# Editing a minibinder against a bacterial ABC transporter-related protein

The target is a bacterial ABC transporter-related protein, or possibly one domain of it: MHGPHPGNRHTPADAAIEFSVVSRHYGSVRAVDAVSLRIDRGEFFSMLGPSGSGKTTCLRLIAGFEQPDGGAVRLNGKEVNRVPPYERDVNTVFQDYALFPHLSVIENVEYGLRAKGIAGNEARQRAGVALEQVALSGYGERRPAQLSGGQRQRVALARAIVNRPSVLLLDEPLGSLDLRLREQMQTELRKLHRQLGITFVYVTHDQQEAMSMSDRVAVFSRGRIEQVDTPRTLYKQPVSSFVAEFVGGSNILRADLAKKAGGRGTEILSIRPEQIDVLACDVISRDGCVGLAGTLANIQYQGANSRYEVDVGGQMLVAQFPSGKEPNGVAIGEPVQLAWLGSDAVRLDR

The starting design is an 85-residue helical minibinder: MKFEEKIRKLLEKFEYLDEELIDFYVKWFEKFEDDYEEAYKEFKEENDTDDEEDIDEFFDRYQLTALQYDEPLIQRLFKKWKKSQ

Predicted starting complex, target first:
Amino acid sequence: MHGPHPGNRHTPADAAIEFSVVSRHYGSVRAVDAVSLRIDRGEFFSMLGPSGSGKTTCLRLIAGFEQPDGGAVRLNGKEVNRVPPYERDVNTVFQDYALFPHLSVIENVEYGLRAKGIAGNEARQRAGVALEQVALSGYGERRPAQLSGGQRQRVALARAIVNRPSVLLLDEPLGSLDLRLREQMQTELRKLHRQLGITFVYVTHDQQEAMSMSDRVAVFSRGRIEQVDTPRTLYKQPVSSFVAEFVGGSNILRADLAKKAGGRGTEILSIRPEQIDVLACDVISRDGCVGLAGTLANIQYQGANSRYEVDVGGQMLVAQFPSGKEPNGVAIGEPVQLAWLGSDAVRLDR
Amino acid sequence: MKFEEKIRKLLEKFEYLDEELIDFYVKWFEKFEDDYEEAYKEFKEENDTDDEEDIDEFFDRYQLTALQYDEPLIQRLFKKWKKSQ
């Protein structure tokens, strides 16, 4: 295949999951509102958004725990709208891991194999391999009550992968872990995905998790997808102020402030904190730069970076600097100028 | 809400489960009620919660997991039981 044009030269990868104008309602609430989405086979795909945005409902529609009110859900090209969860080639890891408390670790992992009639010695052997894949060799005889949260998560992962599903669904799986363990598990999840080669669908409200692990991310808002792109494109080319703000915390300039900053008509401007310079008010700005006057309200030292908060007409704007590169000649409470290259701003119509 | 009522409430959401199968599924899980009550107690302690919504969500996730993995076995046991009637 040569390029996106012409004829049949652009053939997308086989879709593992496809939503065709899918809706799901709970009374008057449109939890999922005419969503169309394609997830490729073998992709690490994240659904990112705030609580109530529709991402968890989409996960449940894939798993068969919910049925769509409209549209079609397809798994590997086959419509599954009325296929029960246990007939779908999909396993789910929930936030609380949902290990069977009456079973040992190895019994939890082998469970689905034994339920399908695989011989006990083969099921145990395959479960042992899966435990090794999640770095829990030797834990087979323990009970869930004897495990840390991170260890329970690894057992749930082993259980979910042992029967080699085509799709693994992960529902905020790191939400119960402390920050350091969360970062460690992100690395391990990426490694596991690479080893298995199956499709991962990762549901999270944490943009850092989605951006660090995913091939593509869908940003959800109010039951709809705002944008689907690679992490880099979401950061550099957000399609709306919602995406710009939710992914990486961009400064959003609207109305009069946008016009003062070089916006045209009703344009909204998005400018990232790392692209803004903070200057003493008597410093002459360079050609090609846009400037806004404000008052330095706060400085937060964060180790590798320093965060400067500037009050511009009642709106707080943020600039960020590597430590050792902070601006000179500015102090909290003093007038300052914010400056950035005009070409660095992203122009948005919403 | 009682253990049986929580299981039945969840299972009744699924159109493909008839009432007789739901009754059998409920009996299947009642065998393990003590184990689930222990897991529930540990969940409350780890999360420092008495919030009924959190507790109901925890229980539902266990049952959804069970539905995902157990159904082939439960269907076989149900058919065997039905023939013995």
């Amino acid at each position: 295949m040569h390029g996106p044009h012409p004829g049949n030269r652009h053939t997308p990868a086989d879709a593992a999951i496809e939503f065709s104008v899918v809706s799901r309602h709970y009374g008057s609430v449109r939890a999922v509102d005419a969503v169309s989405l394609r997830i490729d086979r073998g992709e690490f795909f994240s659904m990112l958004g705030p609580s109530g945005s529709g991402k968890t409902t989409c996960l449940r529609l894939i798993a068969g725990f919910e049925q769509p009110d409209g549209g079609a859900v397809r798994l590997n090209g086959k419509e599954v709208n009325r296929v029960p969860p246990y007939e779908r080639d999909v396993n789910t890891v929930f936030q609380d891991y949902a290990l069977f408390p009456h079973l040992s670790v190895i019994e939890n992992v082998e469970y689905g194999l034994r339920a399908k009639g695989i011989a006990g010695n083969e099921a145990r052997q395959r479960a042992g391999v899966a435990l090794e894949q999640v770095a829990l060799s030797g834990y087979g005889e323990r009970r869930p009550a004897q495990l840390s949260g991170g260890q329970r998560q690894r057992v749930a992962l082993a259980r979910a992968i042992v029967n080699r599903p085509s799709v693994l669904l992960l529902d905020e799986p790191l939400g119960s872990l402390d920050l350091r363990l969360r970062e460690q598990m992100q690395t391990e999840l990426r490694k596991l995905h690479r080893q298995l080669g199956i499709t991962f669908v990762y549901v999270t409200h944490d943009q850092q998790e989605a951006m660090s692990m995913s091939d593509r991310v869908a940003v959800f808002s109010r039951g709809r997808i705002e944008q689907v792109d690679t992490p880099r494109t979401l950061y550099k080319q957000p399609v709306s102020s919602f995406v710009a703000e939710f992914v990486g915390g961009s400064n959003i300039l609207r109305a009069d402030l946008a016009k003062k900053a070089g916006g045209r008509g009703t344009e909204i401007l998005s400018i990232r904190p790392e692209q803004i310079d903070v200057l003493a008010c008597d410093v002459i700005s360079r050609d090609g730069c846009v400037g806004l006057a404000g008052t330095l309200a706060n400085i937060q030292y964060q180790g590798a970076n320093s965060r400067y908060e500037v009050d511009v007409g009642g709106q707080m704007l943020v600039a960020q600097f590597p430590s050792g590169k902070e601006p000179n000649g500015v102090a909290i409470g003093e007038p300052v100028q914010l400056a950035w290259l005009g070409s660095d701003a992203v122009r948005l119509d919403r | 809400m009682k253990f049986e009522e929580k299981i039945r409430k969840l299972l009744e959401k699924f159109e493909y489960l008839d009432e007789e199968l739901i009754d059998f599924y409920v009996k299947w899980f009642e065998k393990f009620e003590d184990d689930y009550e222990e897991a529930y107690k540990e969940f409350k302690e780890e999360n420092d919660t008495d919030d009924e919504e959190d507790i109901d969500e925890f229980f539902d996730r266990y049952q959804l997991t069970a539905l995902q993995y157990d159904e082939p076995l439960i269907q076989r046991l149900f058919k065997k039981w039905k023939k013995s009637q």

The binder's third helix runs across the target's F65, F94, F100 and Y111. Its second helix lies beside the target's P101 and H102, while the loop after its first helix reaches the target's R82 and P84 to Y86.

The structures and binding outcomes here are all predictions, with no affinity measurements behind them. Each round edits the best design so far, the incumbent, and is compared with it. Edited positions always belong to the binder.

## The third helix and its flanks

Round 1 tries Y69->K/D70->N. Y69 rests against the target's N91, Y111 and R159, and D70 hydrogen-bonds to that same Y111. The modelled interaction hardly changes, so the incumbent stays. N70 keeps the hydrogen bond. K69 makes one to the target's N91 but brings a positive charge near R159, effects that may cancel.

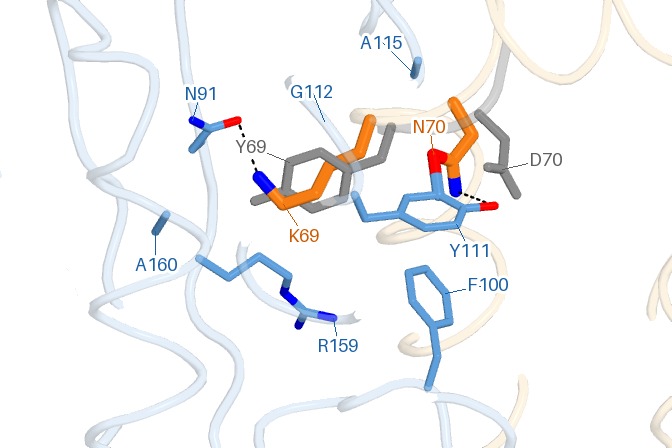
Y69->K/D70->N near the target's N91, Y111 and R159, with old side chains gray, new ones orange and target residues blue. In every panel, a dashed line is a polar contact in that particular model; the description keeps to bonds found in a majority of the models.

Round 2 is E15->P/Y36->F. In the loop, E15 forms a salt bridge with the target's R82; on the second helix, Y36 touches the target's P101. The modelled interaction comes out about level, and neither edit is kept. The binder's placement is too uncertain to interpret contacts.

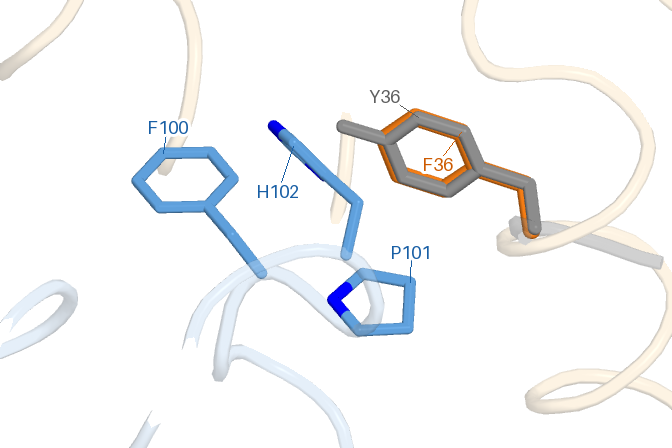
Y36->F beside the target's F100, P101 and H102.

Next comes Y16->F/L64->E. Y16 lies along the target's P84, P85 and Y86, and L64 meets its F65 and F94. Again the modelled interaction holds steady, as does the incumbent. F16 preserves the ring's contacts, suggesting the hydroxyl matters little. E64 trades contact with the target's F94 for a salt bridge to R60.

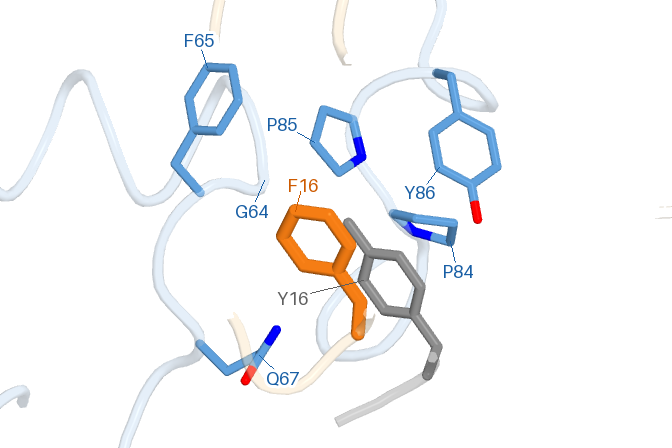
Y16->F beside the target's P84, P85 and Y86.

Round 4 makes D60->E/Y62->F on the third helix. D60 has no lasting partner, while Y62 touches the target's A98, L99 and P101 and hydrogen-bonds to the L99 backbone. The modelled interaction gets stronger, and both edits carry forward. E60, one carbon longer, forms a salt bridge with the target's R60. F62 gives up the hydrogen bond but keeps the nonpolar contacts. The added reach is a plausible explanation, though neither edit is tested alone.

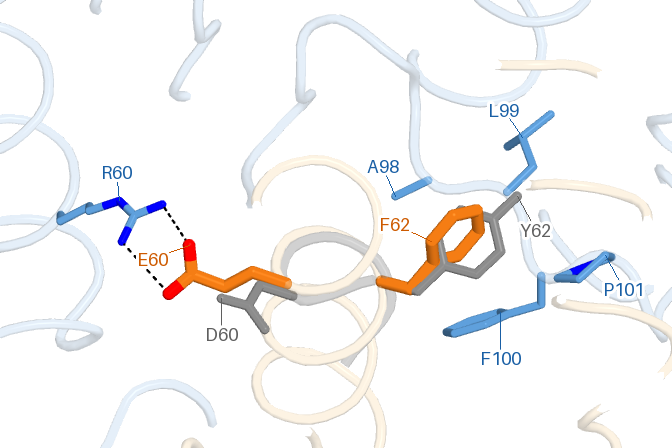
D60->E/Y62->F with the target's R60, A98, L99 and P101.

In round 5, the edits are Q68->S/L73->Y. Q68 touches the target's F65 and N91 and hydrogen-bonds to T92 and the backbone of V90 and T92. L73 has no regular contact. This time the modelled interaction weakens, and the pair is dropped. S68 only grazes the target's F65, P85 and Y86, and Y73 brushes A115. Serine is probably too short to reach the strand that glutamine holds.

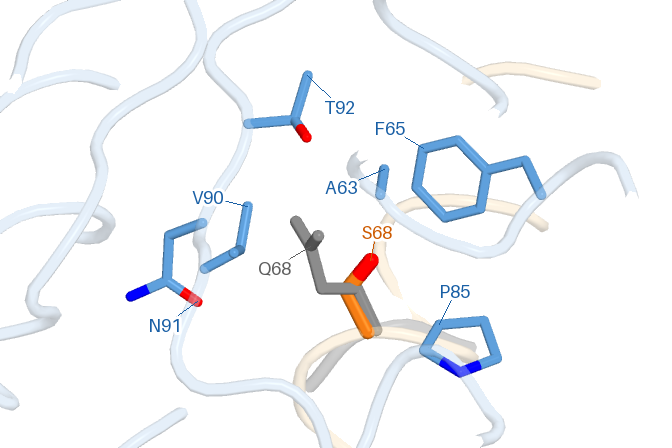
Q68->S near the target's V90, N91 and T92.

## Around the target's F100 and Y111

Round 6 tries D70->S/F78->Y. D70 touches and hydrogen-bonds to the target's Y111, whereas F78 is not a regular part of the interface. The modelled interaction becomes much stronger, making this the incumbent. S70 keeps the hydrogen bond, and Y78 finds no partner. Elsewhere, the binder's D35 gains a hydrogen bond to the target's H102 and its E38 meets P101. A small neutral side chain at 70 may help the binder settle, but Y78 could also contribute.

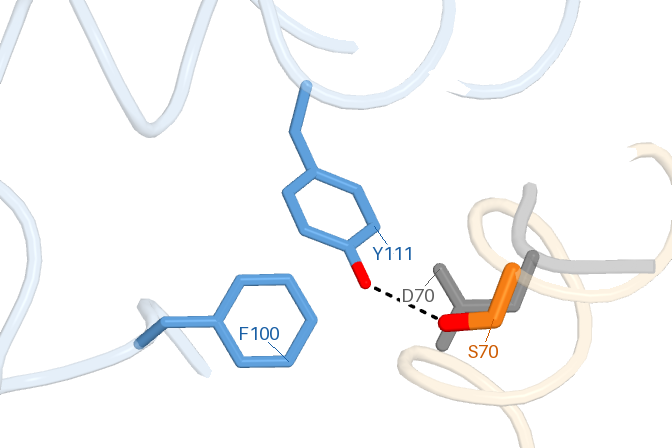
D70->S beside the target's F100 and Y111.

Round 7 combines L21->Q/A66->F/Y69->F/I74->M. A66 touches the target's F100, and Y69 its Y111 and R159; L21 and I74 lack steady partners. The result is a stronger modelled interaction, and all four edits are kept. F66 sets a ring against the target's F100, while F69 adds contacts with G112 and A160. Q21 and M74 remain unengaged. Fuller nonpolar packing is a likely reason, though no single edit can take the credit.

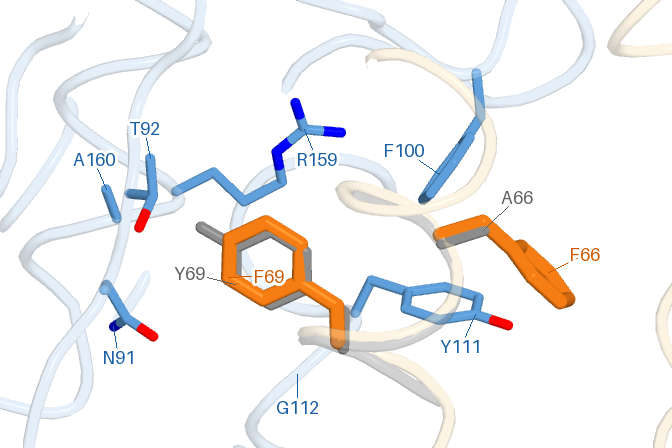
A66->F/Y69->F among the target's F100, Y111, G112, R159 and A160.

## The loop and the outer helical positions

Round 8 is E15->P/E42->N. E15 now touches the target's Q67 as well as pairing with R82, and E42 has no consistent contact. The modelled interaction gets much weaker, so the edits are discarded. P15 loses both partners, and N42 only skims the target's A145. Proline removes the charge and constrains the backbone, either of which might matter, although round 2 showed no such drop in an earlier, uncertain model.

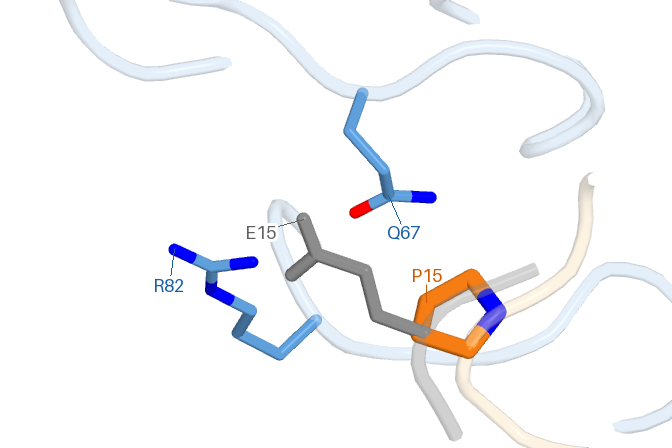
E15->P near the target's Q67 and R82.

Round 9 applies F14->R/E15->Q/Y16->F/E71->D. F14 sits against the target's F65 and P85, E15 pairs with its R82, Y16 covers P84 to Y86, and E71 touches Y86. A large weakening of the modelled interaction follows, and the incumbent stands. R14 abandons the nonpolar contacts and approaches the target's like-charged R60. Q15 swaps the salt bridge for a hydrogen bond to the target's Q67 backbone. F16 and D71 keep their partners, so suspicion falls on positions 14 and 15.

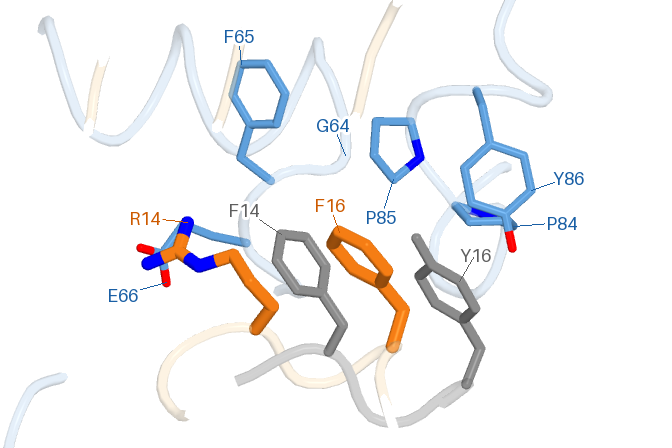
F14->R/Y16->F near the target's F65, P84, P85 and Y86.

Round 10 edits both ends of the binder with E4->S/S84->A, where neither residue regularly meets the target. The modelled interaction is far weaker, and both are rejected. The replacements make no lasting contacts either. The second helix loses some of its hold on the target's P101 and H102, but the contacts do not reveal why.

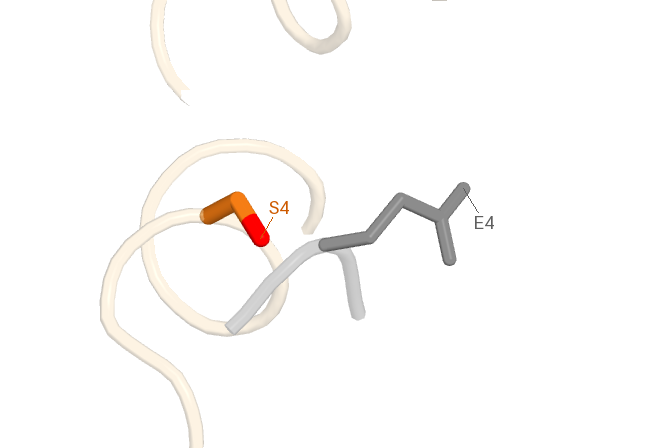
E4->S, with no target residue close enough to draw.

Round 11 pairs E15->P/Y40->T, changing the partner of the target's Q67 and R82 and a second-helix residue without steady contacts. The modelled interaction weakens sharply, leaving the incumbent in place. P15 still touches the target's Q67 but cannot pair with R82, and T40 engages nothing. The missing salt bridge may contribute.

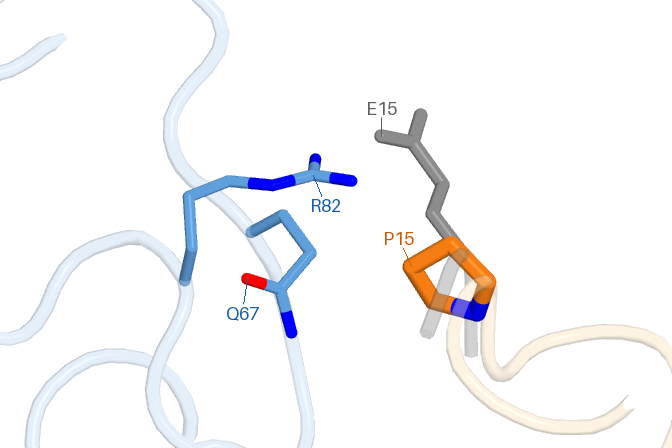
E15->P alongside the target's Q67 and R82.

With L10->F/K83->A, round 12 alters the first and third helices at sites with no persistent target contact. It yields a much weaker modelled interaction and is not kept. Neither new residue engages the target, yet the binder's E15 loses its salt bridge and F69 leaves the target's Y111. The bulkier F10 might shift the helices, but that is conjecture.

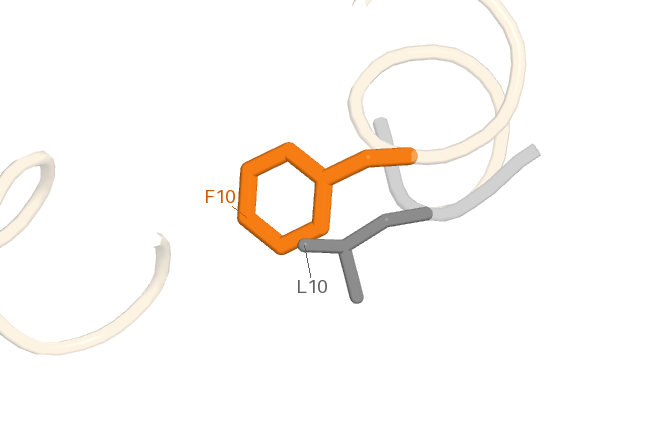
L10->F, with no target residue within drawing range.

## Across the binding face and behind it

Round 13 makes F43->H/E60->W/F62->M/P72->F. F43 grazes the target's D96, E60 pairs with its R60, F62 touches A98 and F100, and P72 meets Y86 and K116. The modelled interaction is greatly weakened, and the set is dropped. No reliable binding position emerges, so the cause is unclear, although tryptophan cannot replace a salt bridge.

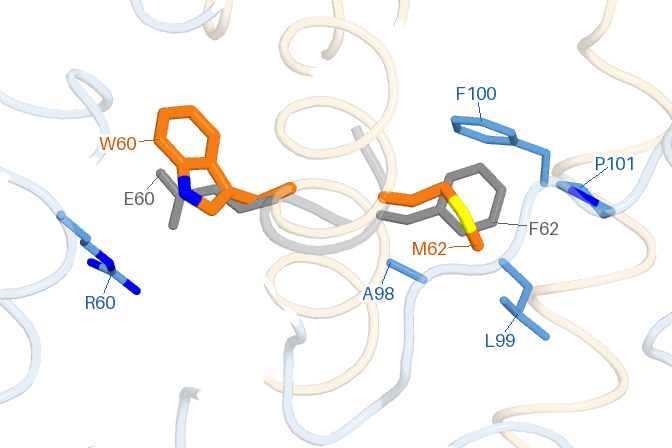
E60->W/F62->M near the target's R60, A98 and F100.

Round 14 tries L10->F/E33->R, at positions without regular target partners. The modelled interaction is again much weaker, and the incumbent remains. No new contacts appear to explain it. F10 is shared with round 12, which makes it a suspect, though it is never tested alone.

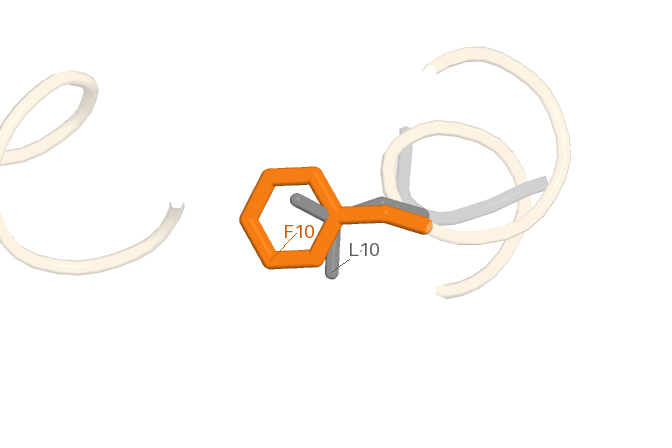
L10->F, with no nearby target residue to show.

Round 15 brings Y40->I/F66->M/Q68->M/F69->Y. Y40 has no steady partner. F66 meets the target's F100, Q68 holds its N91 and T92, and F69 touches Y111, G112, R159 and A160. The modelled interaction is essentially unchanged, so nothing carries forward. I40 stays unengaged, M66 still meets F100, and Y69 keeps all its partners but A160. M68 retains contact with N91 and T92 without the hydrogen bond. Together with round 5, this suggests that length matters more than polarity at 68.

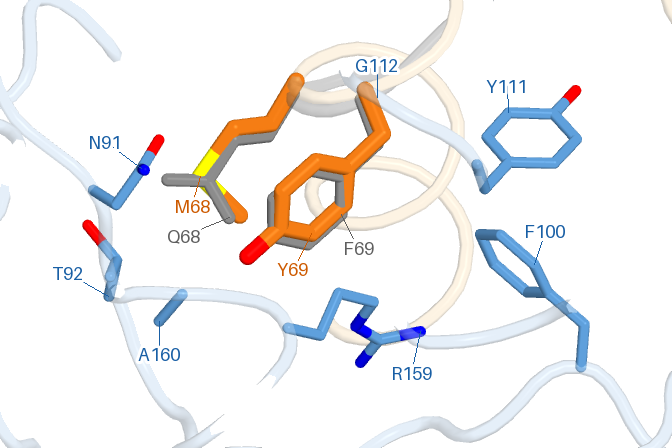
Q68->M/F69->Y near the target's N91, T92, Y111 and R159.

Round 16 is E15->P/K80->E. E15 contacts the target's Q67 and R82, while K80 has no lasting partner. The modelled interaction weakens greatly, and the edits are set aside. E80 finds no partner, and P15 retains only Q67. The binder's F14 also loses the target's P85, and Y16 loses Y86, consistent with proline disturbing the loop.

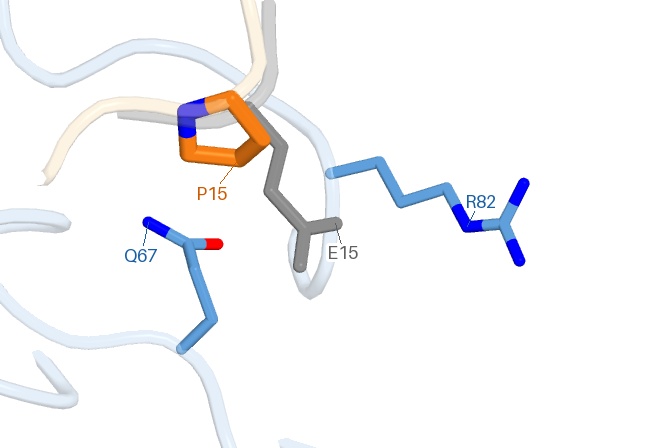
E15->P next to the target's Q67 and R82.

## What the target wants

The best design comes from round 7, with a much stronger modelled interaction than the start and a confidently predicted interface. It carries L21->Q/D60->E/Y62->F/A66->F/Y69->F/D70->S/I74->M/F78->Y.

Its sequence is: MKFEEKIRKLLEKFEYLDEEQIDFYVKWFEKFEDDYEEAYKEFKEENDTDDEEDIDEFFERFQLTFLQFSEPLMQRLYKKWKKSQ

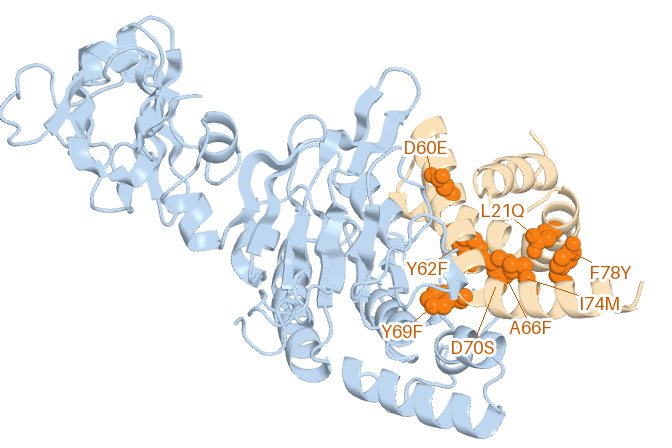
The whole final complex, with the target pale blue, the binder pale orange and side chains that differ from the start as orange spheres.

The predictions favor a third helix with substantial, largely nonpolar side chains: F62 and F66 at the target's F100, L64 at its F65 and F94, and F69 at its Y111 and R159. In combination with other edits, methionine at 66 and tyrosine at 69 are tolerated, as is glutamate at 64. Position 68 appears to need a long side chain to reach the target's N91 and T92, and 70 suits a small hydrogen-bonding residue beside Y111.

Around that core, the favored design pairs binder E15, E46, E60 and R61 with target R82, R152, R60 and D96, respectively. Binder D35 and E38 hydrogen-bond to the target's H102, and aromatic rings at 14 and 16 cover the target's F65 and P84 to Y86.

The predictions argue against proline at 15, arginine at 14, serine at 68 and phenylalanine at 10, though each appears only alongside other edits. They also counsel care away from the interface, where changes can greatly weaken the modelled interaction without touching the target.